# Side-chain swaps in a minibinder against a SpoU-type methyltransferase

The target is a bacterial tRNA/rRNA methyltransferase SpoU type domain-containing protein.

Target sequence: MKKYVILHNIRSRHNVGAIFRTCDGAGVSKIFLTGYTPAPIDRFGRVVGEIKKTSLGASEMVEWEQTDDARSIIRLLQDKGAIVVAVEQAPNSISLYDFDEPKNIAYVFGNEITGVESEVLAECDGIIEIPMAGQKESLNVSSTVAIVLFQKPA

Starting binder sequence: GGSPEERARRAHAEGIRQQIQGAKIVLFSVLARPRPDLSAEQKDAVRERVHRIRAAQRKLPRRLFDSDEVPTSEELRRAERRLAELMREARALQ

All structures and binding outcomes here are computed predictions, not measurements.

## Trial 1

Per the model, binding after the binder swaps Ser29Ala + Pro34Ala stays about level with the starting design, which is retained. Binder position 29, in helix 1, only grazes target Ile94 with either side chain. In the following loop, Pro34 rests against target Asp100, whereas alanine merely brushes it. Neither original side chain appears essential.

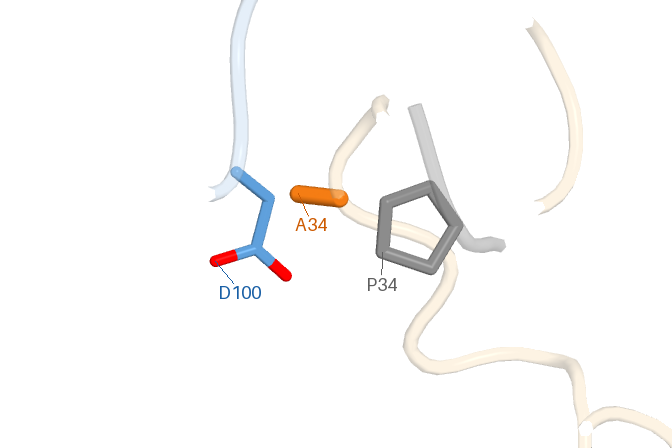
Pro34Ala near target Asp100, with the old side chain in gray, the new one in orange and the target in blue. Each close-up shows one of several predicted models, with close polar atoms joined by dashes; the text follows the consensus of the predictions, so the two can differ.

## Trial 2

The predicted grip of the Gln21Leu + Asp44Pro + Arg58Lys variant loosens sharply. In helix 1, Leu21 loses glutamine's hydrogen bond to the backbone of target Ala122. In helix 2, Lys58 bonds to target Gln78 but lacks arginine's salt bridge to target Asp79. Position 44 makes no lasting contact, though proline could distort its helix. Any of the three may contribute.

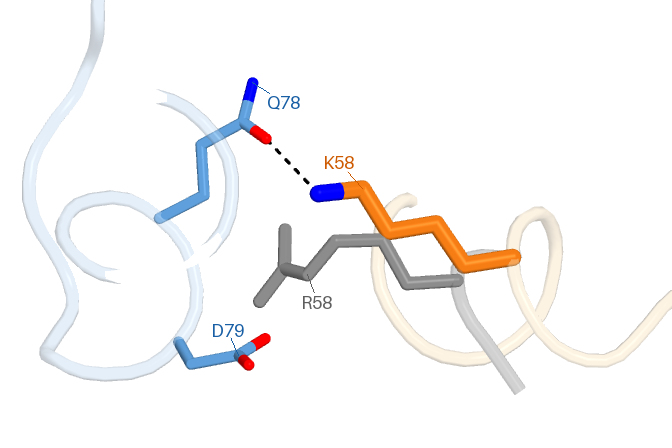
Arg58Lys beside target Gln78 and Asp79.

## Trial 3

The computed affinity of Leu31Tyr + Lys43Arg comes out ahead of the starting design, and both swaps are carried forward. Tyr31, in helix 1, keeps leucine's contact with target Ile83 and also reaches target Pro102. Arg43, in helix 2, forms a salt bridge with target Asp100 where lysine had no steady partner, and binder Arg47 gains a hydrogen bond to that aspartate's backbone. Broader packing and better charge pairing are both plausible causes.

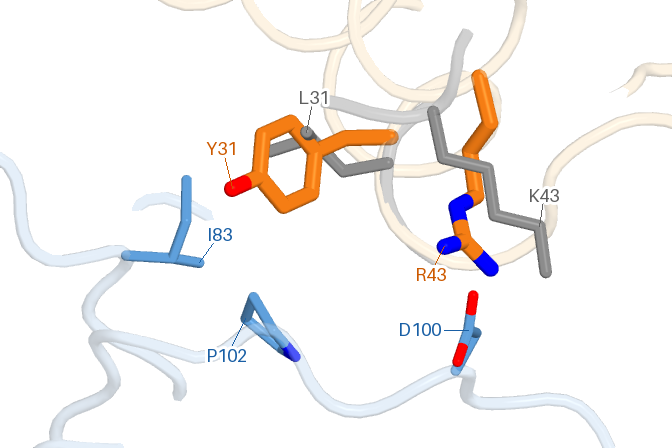
Leu31Tyr + Lys43Arg with target Ile83, Asp100 and Pro102.

## Trial 4

The modelled effect of Phe28Val + Pro34Asp on binding is negative relative to the best design so far. Phe28, in helix 1, lies against target Val85, Ile94, Phe99, Asp125, Gly126 and Ile128. The smaller valine no longer reaches the last two, and the binder shifts. Asp34 gives up proline's packing and puts a negative charge near target Asp100, which may add to the cost.

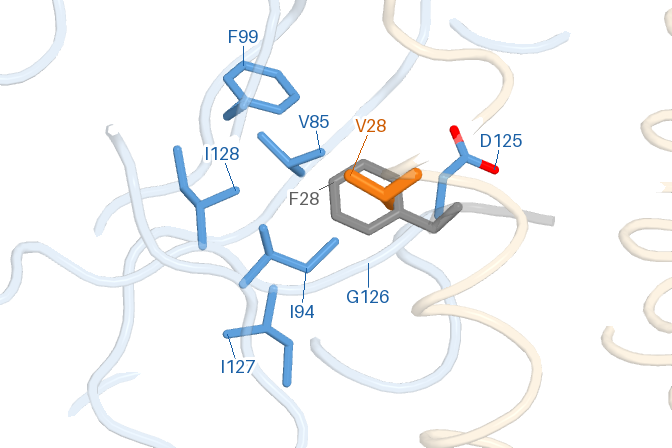
Phe28Val among target Val85, Ile94, Phe99, Gly126 and Ile128.

## Trial 5

For Lys24Arg + Phe28Met, the model reports greatly impaired binding. In the best design so far, Lys24 of helix 1 hydrogen-bonds to the backbone of target Ala122 and Cys124, next to the patch that Phe28 covers. The variant cannot be placed reliably, so its contacts are unknown. Flexible methionine may be a poor substitute for a flat ring, but the swaps cannot be separated.

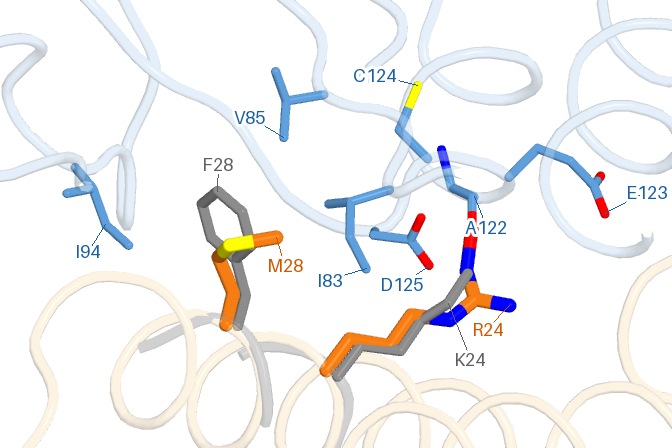
Lys24Arg + Phe28Met with target Val85, Ile94, Ala122 and Cys124.

## Trial 6

According to the prediction, Lys24Arg + Ile25Arg + Arg43Leu makes the binder worse at holding the target. Arg24 abandons lysine's backbone bonds for target Gln78 and Asp125. Its neighbour Arg25 bonds to the backbone of target Ala122, where isoleucine leaned on target Asn92. Uncharged Leu43 cannot keep the salt bridge to target Asp100. The new contacts apparently fail to repay those lost.

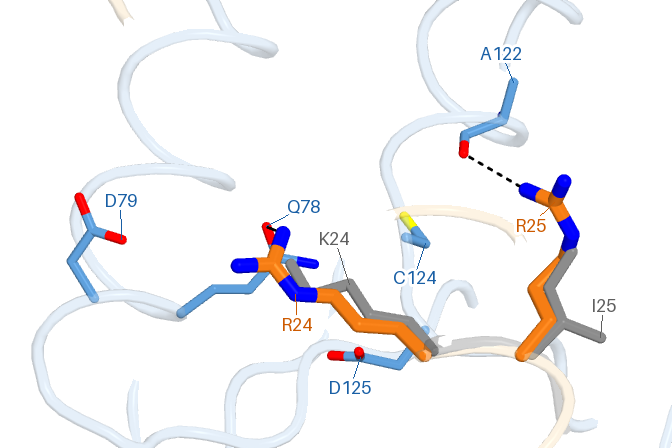
Lys24Arg + Ile25Arg near target Gln78, Ala122 and Asp125, with the old binder laid onto the new pose.

## Trial 7

Per the model, binding after Arg33Leu + Lys59Ala moves upward, and this becomes the best design so far. Loop residue 33 touches target Ile94 and Asp98 before and after, and leucine may better suit the nonpolar isoleucine. Position 59, in helix 2, has no steady contact in either form. Elsewhere, binder Arg62 gains a salt bridge to target Glu123 but nears the like-charged target Arg71. The contacts give no clear explanation.

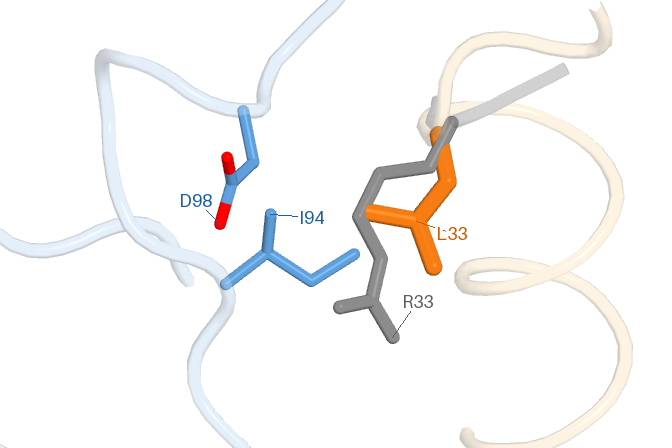
Arg33Leu beside target Ile94 and Asp98.

## Trial 8

The expected grip of the Lys24Arg + Ile25Thr + Ala92Pro variant loosens greatly. Arg24 still bonds to the target backbone but loses lysine's packing against target Asp125, and Thr25 lets go of target Asn92. Binder Gln21 also parts from target Ala122. Position 92 of the binder, in helix 3, lies off the interface, so any harm from proline would probably act through the fold.

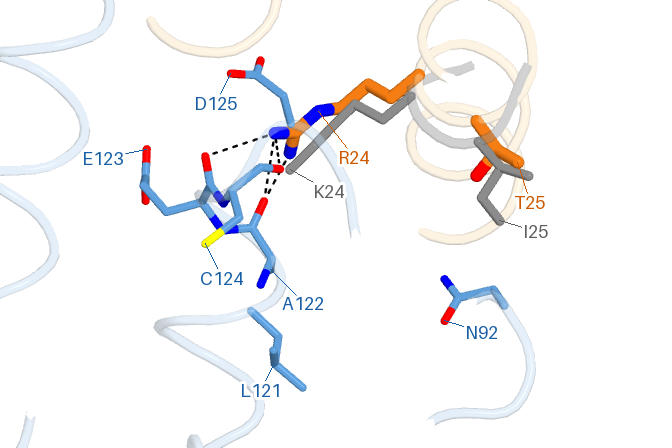
Lys24Arg + Ile25Thr with target Asn92, Ala122, Cys124 and Asp125.

## Trial 9

The predicted affinity of Lys24Arg + Pro34Leu comes out far behind the best design so far. Beforehand, Lys24 engages target Ala122, Cys124 and Asp125, while Pro34 only skims target Asp98 and Asp100. No trustworthy arrangement emerges for the variant. The lysine has more contacts to lose, which makes its replacement the likelier cause.

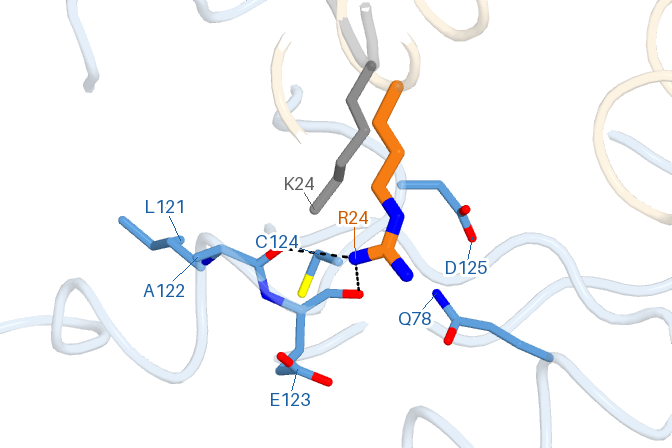
Lys24Arg near target Gln78, Ala122, Cys124 and Asp125.

## Trial 10

The computed effect of Pro34Leu + His51Phe + Pro61Ser on binding is positive, and all three swaps are kept. Leu34 settles against target Asp98 and Asp100 and makes a backbone-to-backbone hydrogen bond with the former, perhaps because leucine has the amide hydrogen that proline lacks. In helix 2, Phe51 extends histidine's contact with target Ile83 to target Gly81, while position 61 remains without a partner.

The salt bridges also rearrange. Binder Arg58 moves from target Asp79 to target Asp125, which binder Arg54 releases, and binder Arg62 and Asp66 pair with target Asp79 and Arg75, respectively. No single swap can be credited, but the tolerance of Leu34 further implicates Arg24 in trial 9.

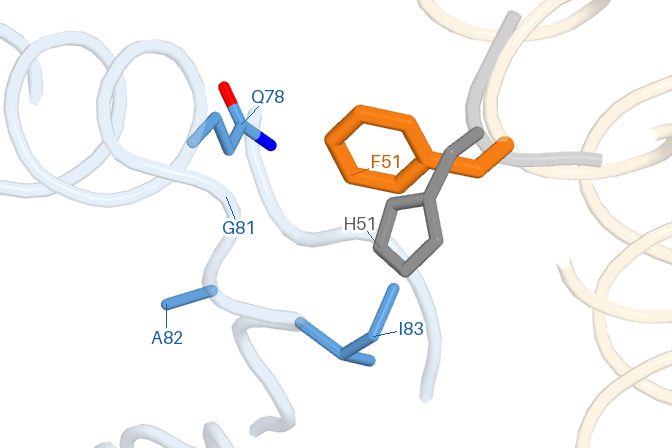
His51Phe beside target Gln78, Gly81, Ala82 and Ile83.

## Trial 11

For Lys24Arg + Ile25Thr + Val26Ile, the model reports impaired binding. Lys24 now bonds to the backbone of target Leu121, Ala122 and Cys124, and arginine loses both the Leu121 bond and the packing against target Asp125. Thr25 still touches target Asn92, and position 26 stays out of contact. Lysine's compact ammonium group may fit this cluster of backbone oxygens better than arginine's broad tip.

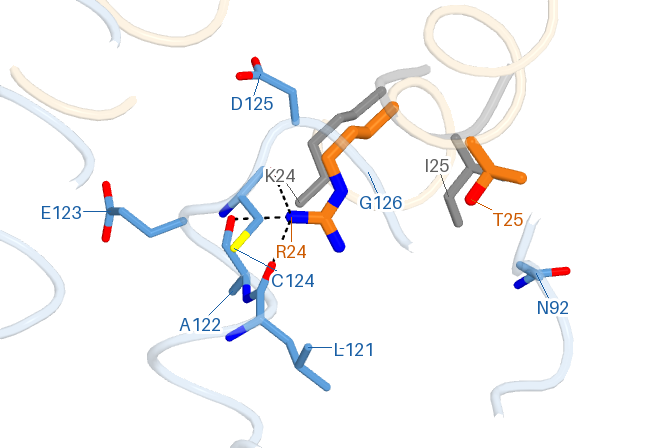
Lys24Arg + Ile25Thr with target Asn92, Leu121, Ala122, Cys124 and Asp125.

## Trial 12

According to the prediction, Phe28Arg + Arg62Tyr makes the binder much worse at holding the target. The model finds no dependable placement for it. Arg28 puts a charge where the ring met target Val85, Ile94 and Ile128, a largely nonpolar surface that probably resists one. Tyr62, in helix 2, also removes the charge that paired with target Asp79.

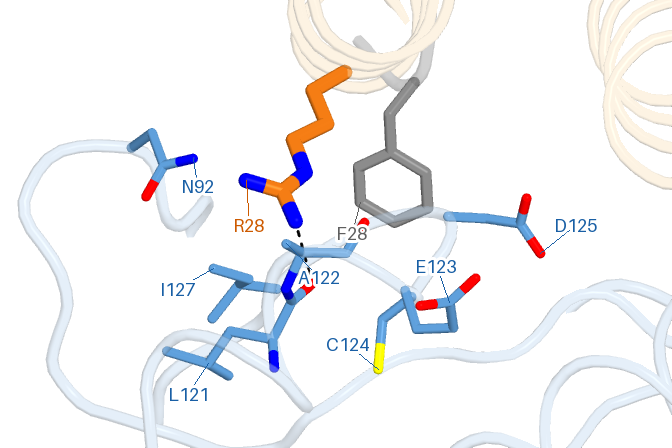
Phe28Arg with target Asn92, Ala122, Asp125 and Ile127.

## Trial 13

Per the model, binding after Arg43Asn + Arg58Gln moves downward. Short, neutral Asn43 loses the salt bridge to target Asp100. Gln58 hydrogen-bonds to target Gln78 but forfeits the bridge to target Asp125. As in trial 6, removing Arg43 accompanies a decline, though neither trial isolates it.

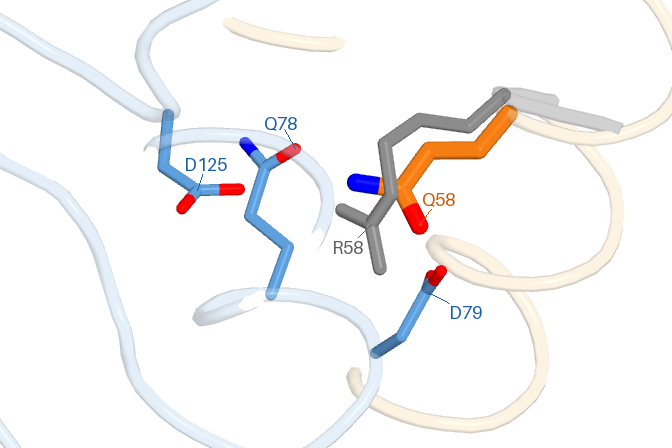
Arg58Gln beside target Gln78, Asp79 and Asp125.

## Trial 14

The modelled grip of the Phe51Leu + Arg58Asn variant neither tightens nor loosens appreciably, so the best design so far stands. Leu51 only grazes target Gly81 and Ile83, where the ring sat closely. Asn58 scarcely reaches target Gln78 and loses the bridge to target Asp125. New contacts elsewhere, including binder Phe28 with target Phe99, may compensate. Arg58 thus looks replaceable, which points toward position 43 in trial 13.

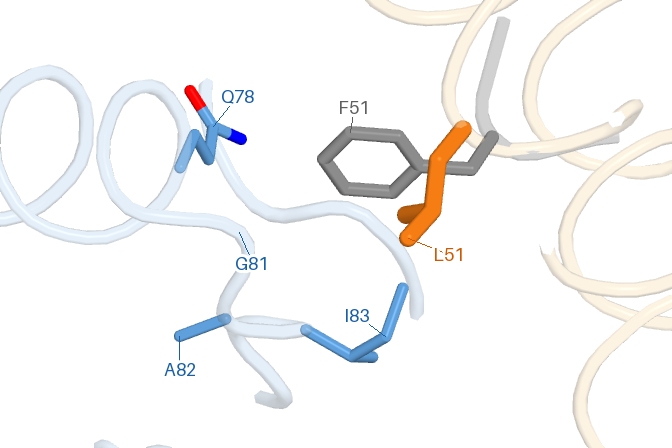
Phe51Leu beside target Gln78, Gly81, Ala82 and Ile83.

## Trial 15

The computed affinity of Arg47Ala + Arg54Leu + Arg62Leu, all in helix 2, comes out far behind. Ala47 loses both the salt bridge and the backbone hydrogen bond to target Asp100, and Leu62 loses target Asp79 and Arg75. Leu54 gains packing against target Asp125 where arginine had no steady contact, but cannot pair with its charge. Stripping positive charge from a helix facing these aspartates is the likely cost.

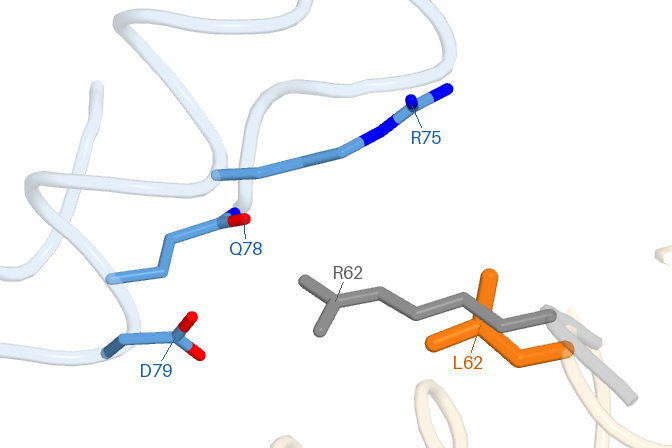
Arg62Leu near target Arg75, Gln78 and Asp79.

## Trial 16

The predicted effect of Phe28His + Ala32Asn on binding is strongly negative. The resulting complex is too uncertain to assign contacts. Histidine is smaller and more polar than the ring it replaces. Ala32, in helix 1, sits against target Phe99 with its backbone bonded to that of target Asp100, a close approach that asparagine might crowd.

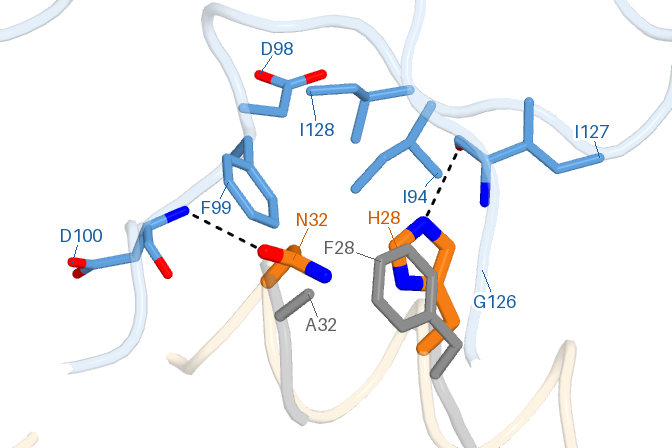
Phe28His + Ala32Asn with target Ile94, Phe99, Asp100 and Ile128.

## Trial 17

For Gln21Asn + Phe28Gln + Arg62Tyr, the model reports severely impaired binding, with no reliable docking position. By inference, the shorter Asn21 may miss the backbone of target Ala122, polar Gln28 may suit the nonpolar patch poorly, and Tyr62 cannot form the salt bridge to target Asp79.

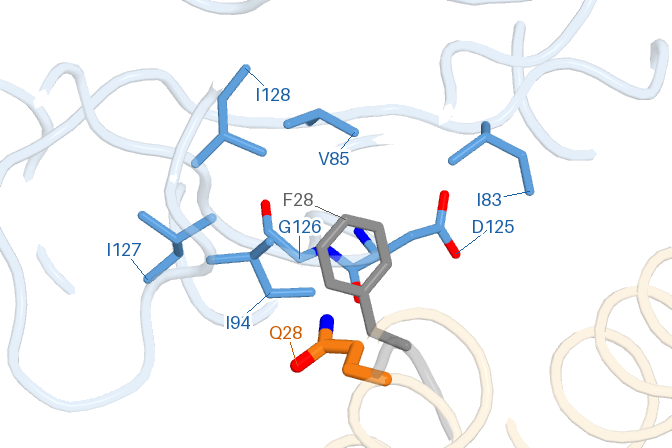
Phe28Gln among target Val85, Ile94, Gly126 and Ile128, with the variant laid onto the earlier design's pose.

## Final design and what the predictions favor

The best design overall comes from trial 10 and is predicted to bind far better than the start. It carries Leu31Tyr + Arg33Leu + Pro34Leu + Lys43Arg + His51Phe + Lys59Ala + Pro61Ser.

Final binder sequence: GGSPEERARRAHAEGIRQQIQGAKIVLFSVYALLRPDLSAEQRDAVRERVFRIRAAQRALSRRLFDSDEVPTSEELRRAERRLAELMREARALQ

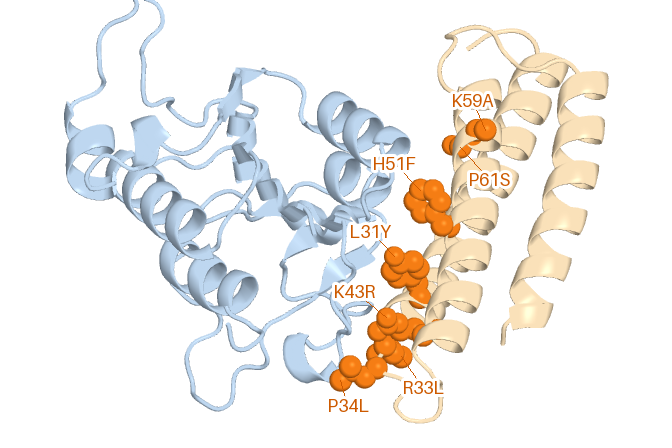
The final complex, with the target in pale blue, the binder in pale orange and side chains that differ from the start as orange spheres.

In helix 1, the predictions favor phenylalanine at binder position 28, over target Val85, Ile94 and Ile128, and lysine at 24, against the backbone of target Leu121, Ala122 and Cys124. Around them they favor a hydrogen-bonding Gln21, an aromatic Tyr31 and a small Ala32, followed by leucines at 33 and 34 along the target loop around Asp98.

In helix 2, they favor arginines at 43 and 47 for target Asp100, and probably at 62 for target Asp79. Positions 51 and 58 appear more permissive.

Because every trial combines swaps, these preferences are inferences. The predictions argue against smaller, flexible or polar replacements for Phe28, arginine at 24, new prolines within helices, and removal of the positive charges facing target Asp100.